User: The target is a DUF370 domain-containing protein, or possibly one domain of it, and the binder is a nanobody.

Target: MMYVHAGNSRIIRTKSIIGIFDMDTATMAPATREFLKRAEKDGRLVNIREELPKSFIVTEDPGKKVYVSQLSVGALIGRSREGE

Starting design: DVQLQESGGGLVQAGGSLRLSCAASGSTSSIQLMGWWRQAPGKEREFVARIENGTTTTLADSVKGRFTISIDSAENTLALQMNRLKPEDTAVYYCFALSSELYWGQGTQVTVSS

Predicted structure:
């Protein structure tokens, strides 16, 4: 089972990922800002670190978590592990 | 709000093809990506394919080379062309769309007989 290492020892199953989004460009869309606001309101938003967020990962993990990461989209893709 | 309705499922012999459709209605101009997940009996849902901005596609390794995802923006209709179907492709296929929420269709059954 392949995983994405999202920082701070947090791992996420690749099969559960809906999408990985750049925080700055994706939040230019009002729908995206509303999505994140709803995720926060619902308790689904997981901040991986307290640093400046660069990306968010939308999942179908139990609880339908949305992970906010300090890693860029490129860094997340480069950290994924094959063959697990 | 976005509503999704799948169609095109059915029974097909191994090696055959099916084309699934997903019609989107409601606030469709705000959709950022659409895609397909599937769930086989007794298994967790798994990613199949997604399309971002109508052009950028990602497919699961298990379906690359056999499935093609596309979108008709004029009809707000997502399609999944499934070729060289295998029994392990048997599942309920769910359409999804990401907008102000993650929206799901009700699913369409695909059964591939040997």
């Amino acid at each position: 089972m392949m995983y994405v290492h999202a920082g701070n020892s947090r791992i996420i199953r690749t099969k559960s990922i809906i999408g990985i989004f750049d925080m700055d460009t994706a939040t230019m869309a009002p729908a995206t800002r509303e999505f994140l606001k709803r995720a926060e309101k619902d308790g689904r938003l997981v901040n991986i670190r307290e640093e400046l967020p660069k990306s968010f990962i939308v999942t179908e993990d139990p609880g339908k978590k949305v992970y906010v990461s300090q890693l860029s989209v490129g860094a997340l893709i480069g950290r994924s592990r094959e063959g697990e | 709000d976005v509503q999704l309705q799948e169609s095109g499922g059915g029974l097909v012999q191994a090696g055959g093809s099916l084309r699934l459709s997903c019609a989107a209605s409601g606030s469709t101009s705000s959709i950022q990506l659409m895609g397909w997940w599937r769930q086989a009996p007794g298994k967790e849902r798994e990613f199949v394919a997604r399309i971002e901005n109508g052009t950028t596609t990602t497919l699961a390794d298990s379906v690359k080379g056999r499935f093609t995802i596309s979108i008709d923006s004029a009809e707000n209709t997502l399609a999944l062309q499934m070729n060289r179907l295998k029994p392990e492709d048997t599942a309920v296929y769910y359409c999804f769309a990401l907008s102000s929420e993650l929206y799901w269709g009700q699913g369409t059954q695909v059964t591939v007989s040997s």

How does this design sit?

Expert: All structures and outcomes here are computed predictions, with no experimental check. Numbering runs sequentially along each chain, not by an antibody scheme.

The binder's W37, F96, L102 and W104 gather around I18 on a target strand, whose backbone hydrogen bonds with binder R50. Binder L33 and L98 rest on target F21, and L98 also meets F35 on a helix. Along that helix, binder Q32 hydrogen bonds to T32, S100 lies against E34, and E101 against R38. Salt bridges link binder E44, R45 and E101 to target R13, E60 and R44, respectively.

User: What does the first step, F96W/S99T/Y103R, do?

Expert: Predicted binding is much weaker, and the variant has no reliable placement. In CDR3, F96 packs against target I18, while S99 and Y103 only graze the helix. Tryptophan may crowd I18, but the three edits cannot be judged separately.

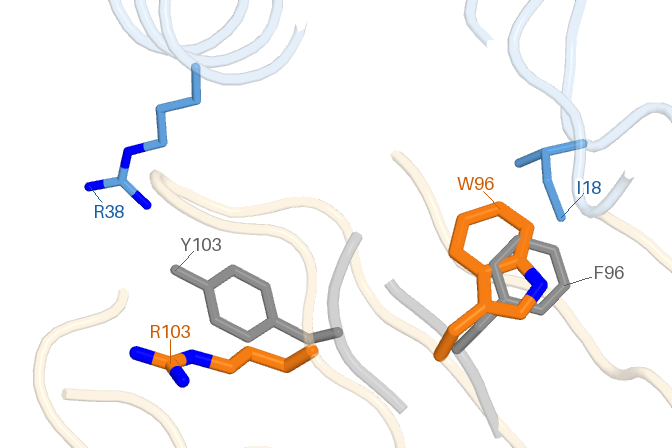
F96W and Y103R overlaid on the earlier pose near target I18 and R38, with old side chains gray, new ones orange and target residues blue. Each close-up shows one of several predicted models, with close polar atoms joined by dashes; only those that persist from model to model count as bonds in the text.

User: What about L98R?

Expert: It makes predicted binding much weaker, leaving no dependable pose. Leucine lies against target F21 and F35, and arginine probably brings a charge into a greasy site that cannot compensate for it.

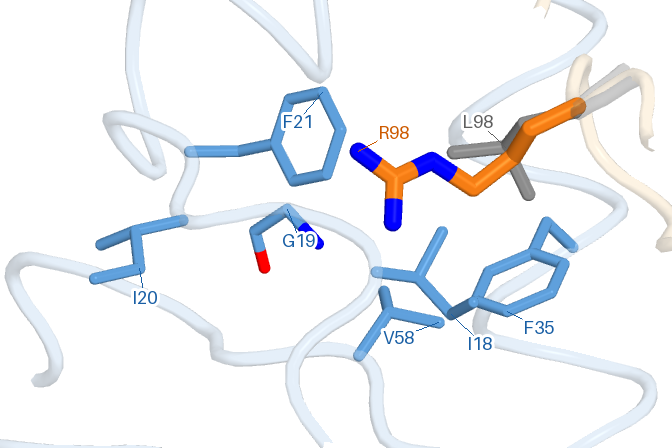
L98R overlaid on the earlier pose, with target I18, F21, F35 and V58.

User: And L98K?

Expert: Again, predicted binding is much weaker and the pose uncertain. Lysine is slimmer than arginine but still long and charged, which suggests that the target's two phenylalanines need a nonpolar partner.

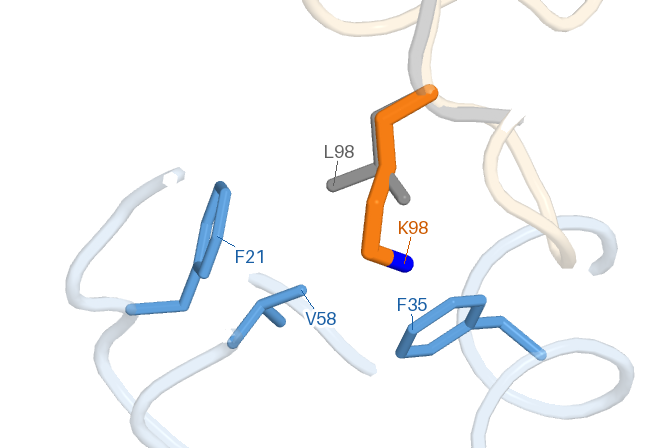
L98K overlaid on the earlier pose, with target F21, F35 and V58.

User: How does S30G/T56R/L98V fare?

Expert: Predicted binding is stronger, and this becomes the current lead. V98 keeps the packing on target F21 and F35 with a shorter side chain. In CDR1, G30 brushes target A31 as serine does, and in CDR2, R56 just reaches target I77, where threonine has no lasting contact. Binder R50 loses its hydrogen bond to target I18. This step alone cannot show which edit helps.

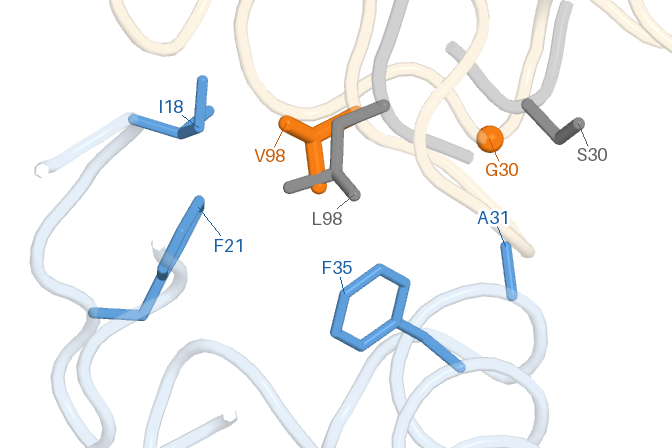
L98V and S30G with target I18, F21, A31 and F35.

User: What happens with R56K/Y103W?

Expert: The model predicts much weaker binding and cannot settle on a pose. In the current lead, R56 and Y103 only skim target I77 and R38, respectively, and such light contacts do not explain the loss.

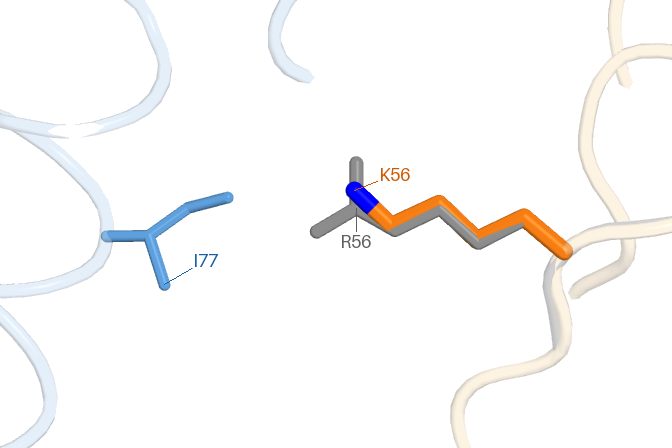
R56K overlaid on the earlier pose beside target I77.

User: And G30V?

Expert: Much weaker binding is predicted, with no trustworthy pose. Glycine barely meets target A31, so there is little packing to lose. Branched valine may crowd that spot or restrict the shape of CDR1.

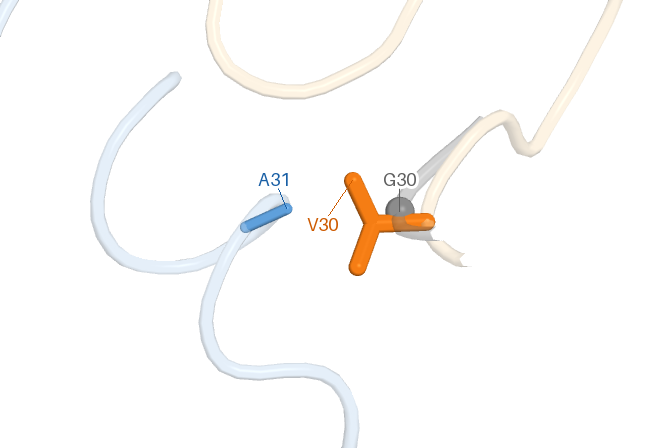
G30V beside target A31.

User: What does N53S/E101D give?

Expert: It gives stronger predicted binding, and both edits join the current lead. Position 53 has no steady target contact with either side chain. At 101, the salt bridge moves from target R44 to R38. The shorter acid may suit that helix arginine better, though N53S could contribute indirectly.

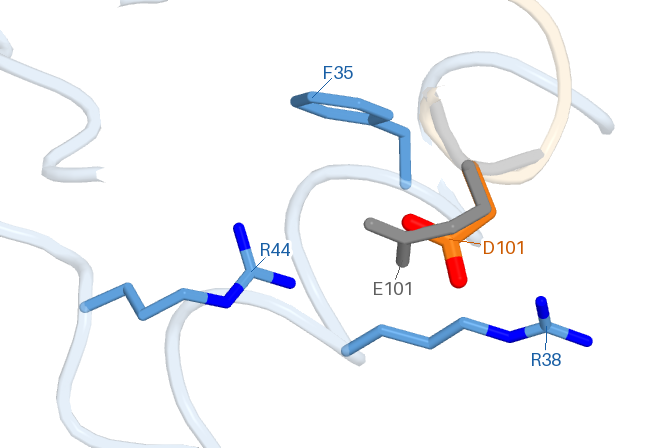
E101D with target F35, R38 and R44.

User: How about L33W/D101F?

Expert: Predicted binding becomes much weaker, and no convincing pose remains. L33 packs on target F21, where tryptophan may be too bulky, and phenylalanine cannot replace D101's salt bridge with target R38. Either edit could be responsible.

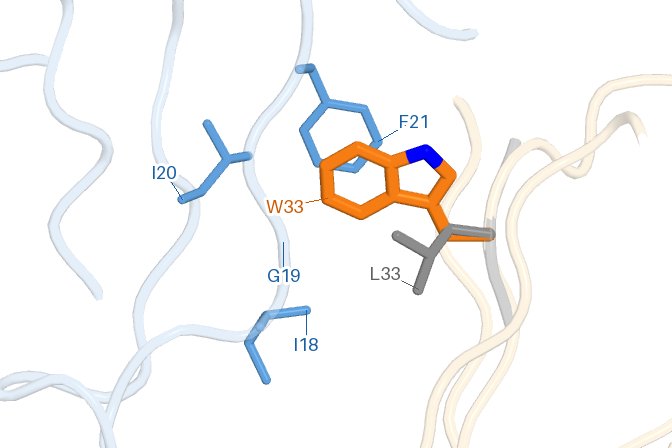
L33W overlaid on the earlier pose, with target I18, G19, I20 and F21.

User: What comes of Q32D/S100H?

Expert: This pair leaves predicted binding much weaker, without a reliable pose. Q32 lightly touches target F21, A29 and T32, while S100 packs on target E34. A charge beside F21 or a ring against the helix might fit poorly.

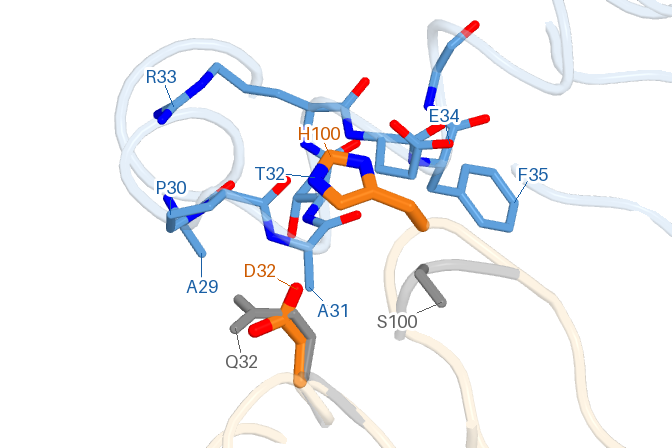
S100H and Q32D overlaid on the earlier pose, with target residues including A29, T32 and E34.

User: And F96Y/S100G?

Expert: The prediction is much weaker binding, with the placement unresolved. Tyrosine adds a hydroxyl to the ring that meets nonpolar target I18, and glycine removes the side chain lying on target E34. Both are plausible costs.

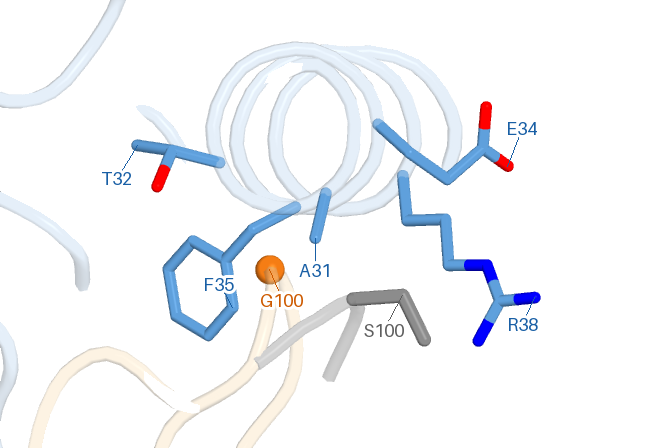
S100G overlaid on the earlier pose, with target A31, E34, F35 and R38.

User: What does Q32L do?

Expert: Predicted binding is weaker. Leucine packs on target F21 and T32, which glutamine only brushes, so the contacts do not explain the result. More packing does not automatically make a better design.

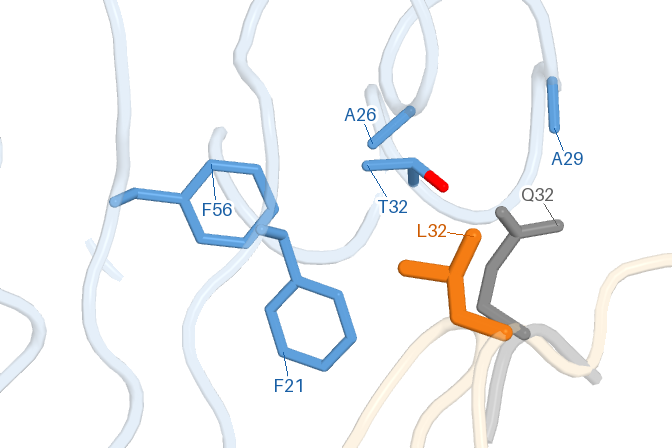
Q32L with target F21, A26, A29 and T32.

User: What about V98L?

Expert: Going back to leucine makes predicted binding weaker. It keeps target F21 and F35 and also reaches V58, while binder D61 is no longer near the like-charged target E84. Both look helpful, yet this isolated edit favors valine, perhaps because its compact shape lets the surrounding interface seat better.

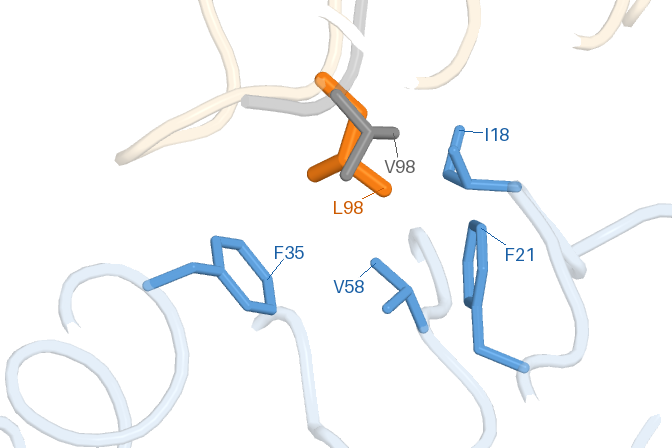
V98L with target I18, F21, F35 and V58.

User: How does V98F/S99A turn out?

Expert: Predicted binding is much weaker. F98 covers target F21, F35 and V58, and A99 still grazes A31 and F35 but loses T32. Binder S100 gains a backbone hydrogen bond to target R38, and L102 gains packing on target V58. Excess bulk at 98 would agree with the leucine result, although S99A may share the blame.

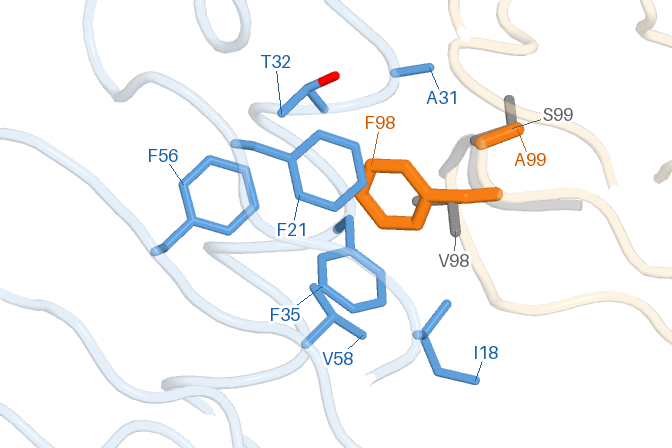
V98F and S99A with target residues including F21, A31, F35 and V58.

User: And E52Y?

Expert: With this edit predicted binding is stronger, and it enters the current lead. Glutamate has no steady target contact, whereas tyrosine packs on target G19 and F21 and hydrogen bonds to the backbone of I20. Binder L33 and R50 gain packing on target I18, and R50 regains its backbone hydrogen bond there, though binder E44 loses its salt bridge with target R13. Tyrosine seems well matched to this strand, where glycine leaves room for a ring and the backbone offers a polar partner.

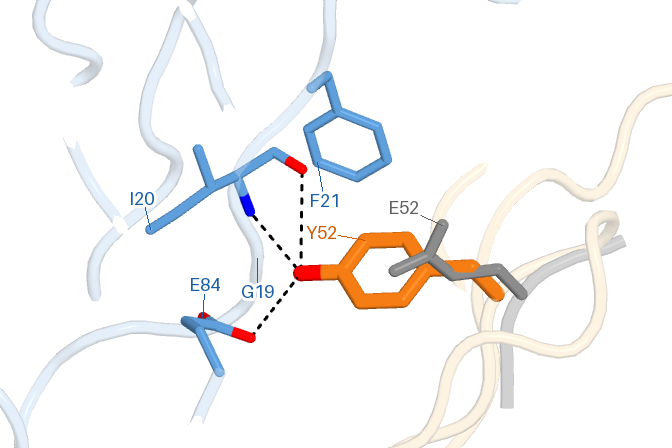
E52Y with target G19, I20, F21 and E84.

User: What is the effect of L102W?

Expert: Much weaker predicted binding follows. Leucine packs on target I18, and tryptophan keeps that contact while spreading to V58, T59 and K64. The added contacts do not account for the loss, but the large ring may disturb the fit around I18.

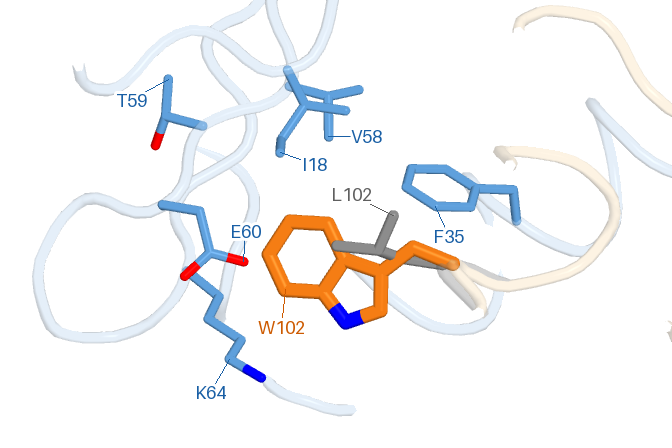
L102W with target I18, V58, T59 and K64.

User: How about R56L/S100L/D101V?

Expert: Binding is predicted to be much weaker, and no firm pose emerges. In the current lead, R56 hydrogen bonds to the target's I20 backbone and packs on I77, S100 rests on target A31 and E34, and D101 pairs with target R38. The nonpolar side chains can supply neither that hydrogen bond nor the salt bridge, though the separate costs are unknown.

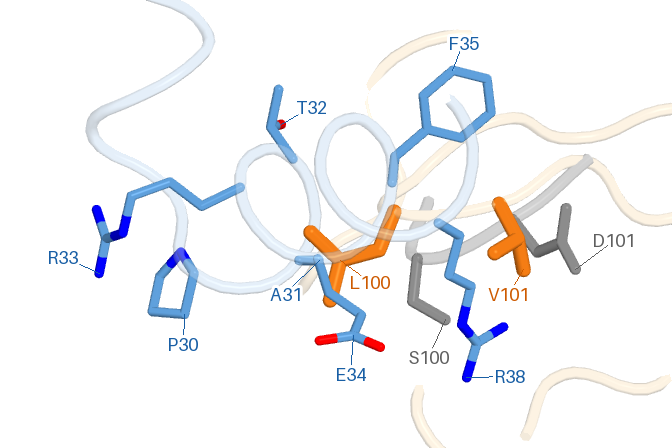
S100L and D101V overlaid on the earlier pose, with target residues including A31, E34 and R38.

User: And V98R?

Expert: Predicted binding is much weaker, with no credible placement. Valine's packing on target F21 and F35 is traded for a long, charged side chain, which seems as unsuitable here as in the starting design.

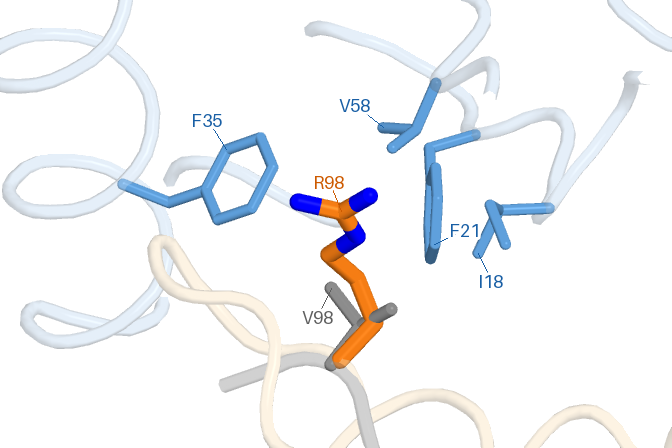
V98R overlaid on the earlier pose, with target I18, F21, F35 and V58.

User: What does Y52F/S100W do?

Expert: It yields weaker predicted binding. F52 packs on target I20 and F21 but loses the backbone hydrogen bond, and W100 adds target P30 to the contacts with A31 and E34. Binder R56 loses its hold on target I20 and I77, while E44 recovers its salt bridge with target R13. Tyrosine's hydroxyl may help organize CDR2 along the strand, but S100W prevents a clean test.

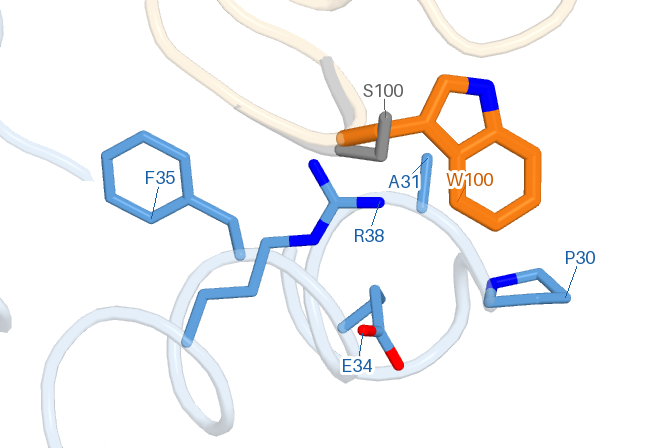
S100W with target P30, A31, E34 and R38.

User: And G30I/T58Y/L102F?

Expert: The result is much weaker predicted binding and no dependable pose. G30 and T58 only brush target A31 and G83, respectively, while L102 packs on target I18. All three side chains grow, and crowding would fit the G30V and L102W results without identifying a culprit.

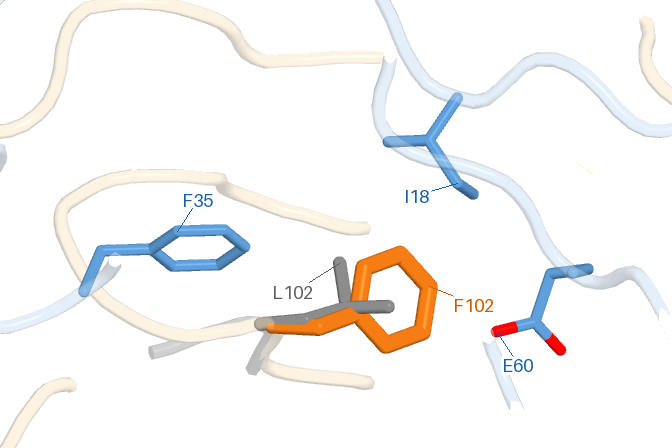
L102F overlaid on the earlier pose, with target I18, F35 and E60.

User: Which design is best overall?

Expert: The current lead, carrying S30G/E52Y/N53S/T56R/L98V/E101D, has much stronger predicted binding than the start and a confidently modelled interface.

Final design: DVQLQESGGGLVQAGGSLRLSCAASGSTSGIQLMGWWRQAPGKEREFVARIYSGTRTTLADSVKGRFTISIDSAENTLALQMNRLKPEDTAVYYCFAVSSDLYWGQGTQVTVSS

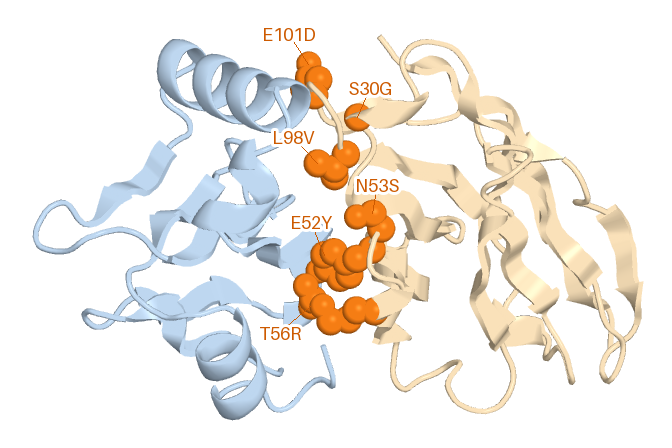
The final complex, with the target pale blue, the binder pale orange and side chains that differ from the start as orange spheres.

User: What does this target want from a binder?

Expert: The predictions favor a fitted nonpolar surface over target I18, F21 and F35. Binder L33, W37, F96, L102 and W104 surround I18, Q32 and L33 meet F21, and position 98 does best with compact valine against F21 and F35.

They also favor hydrogen bonds to the target strand's backbone, from binder R50 to I17 and I18, and from Y52 and R56 to I20. Tyrosine at 52 has the clearest support, since it helps as a single edit. Along the target helix, small S100 rests on A31 and E34 and acidic D101 pairs with R38, though neither is tested alone.

The predictions argue against positive charge or extra bulk at binder position 98, large rings at 102, branched side chains at 30 and leucine at 32. On this target, fit appears to matter more than how much surface a side chain touches.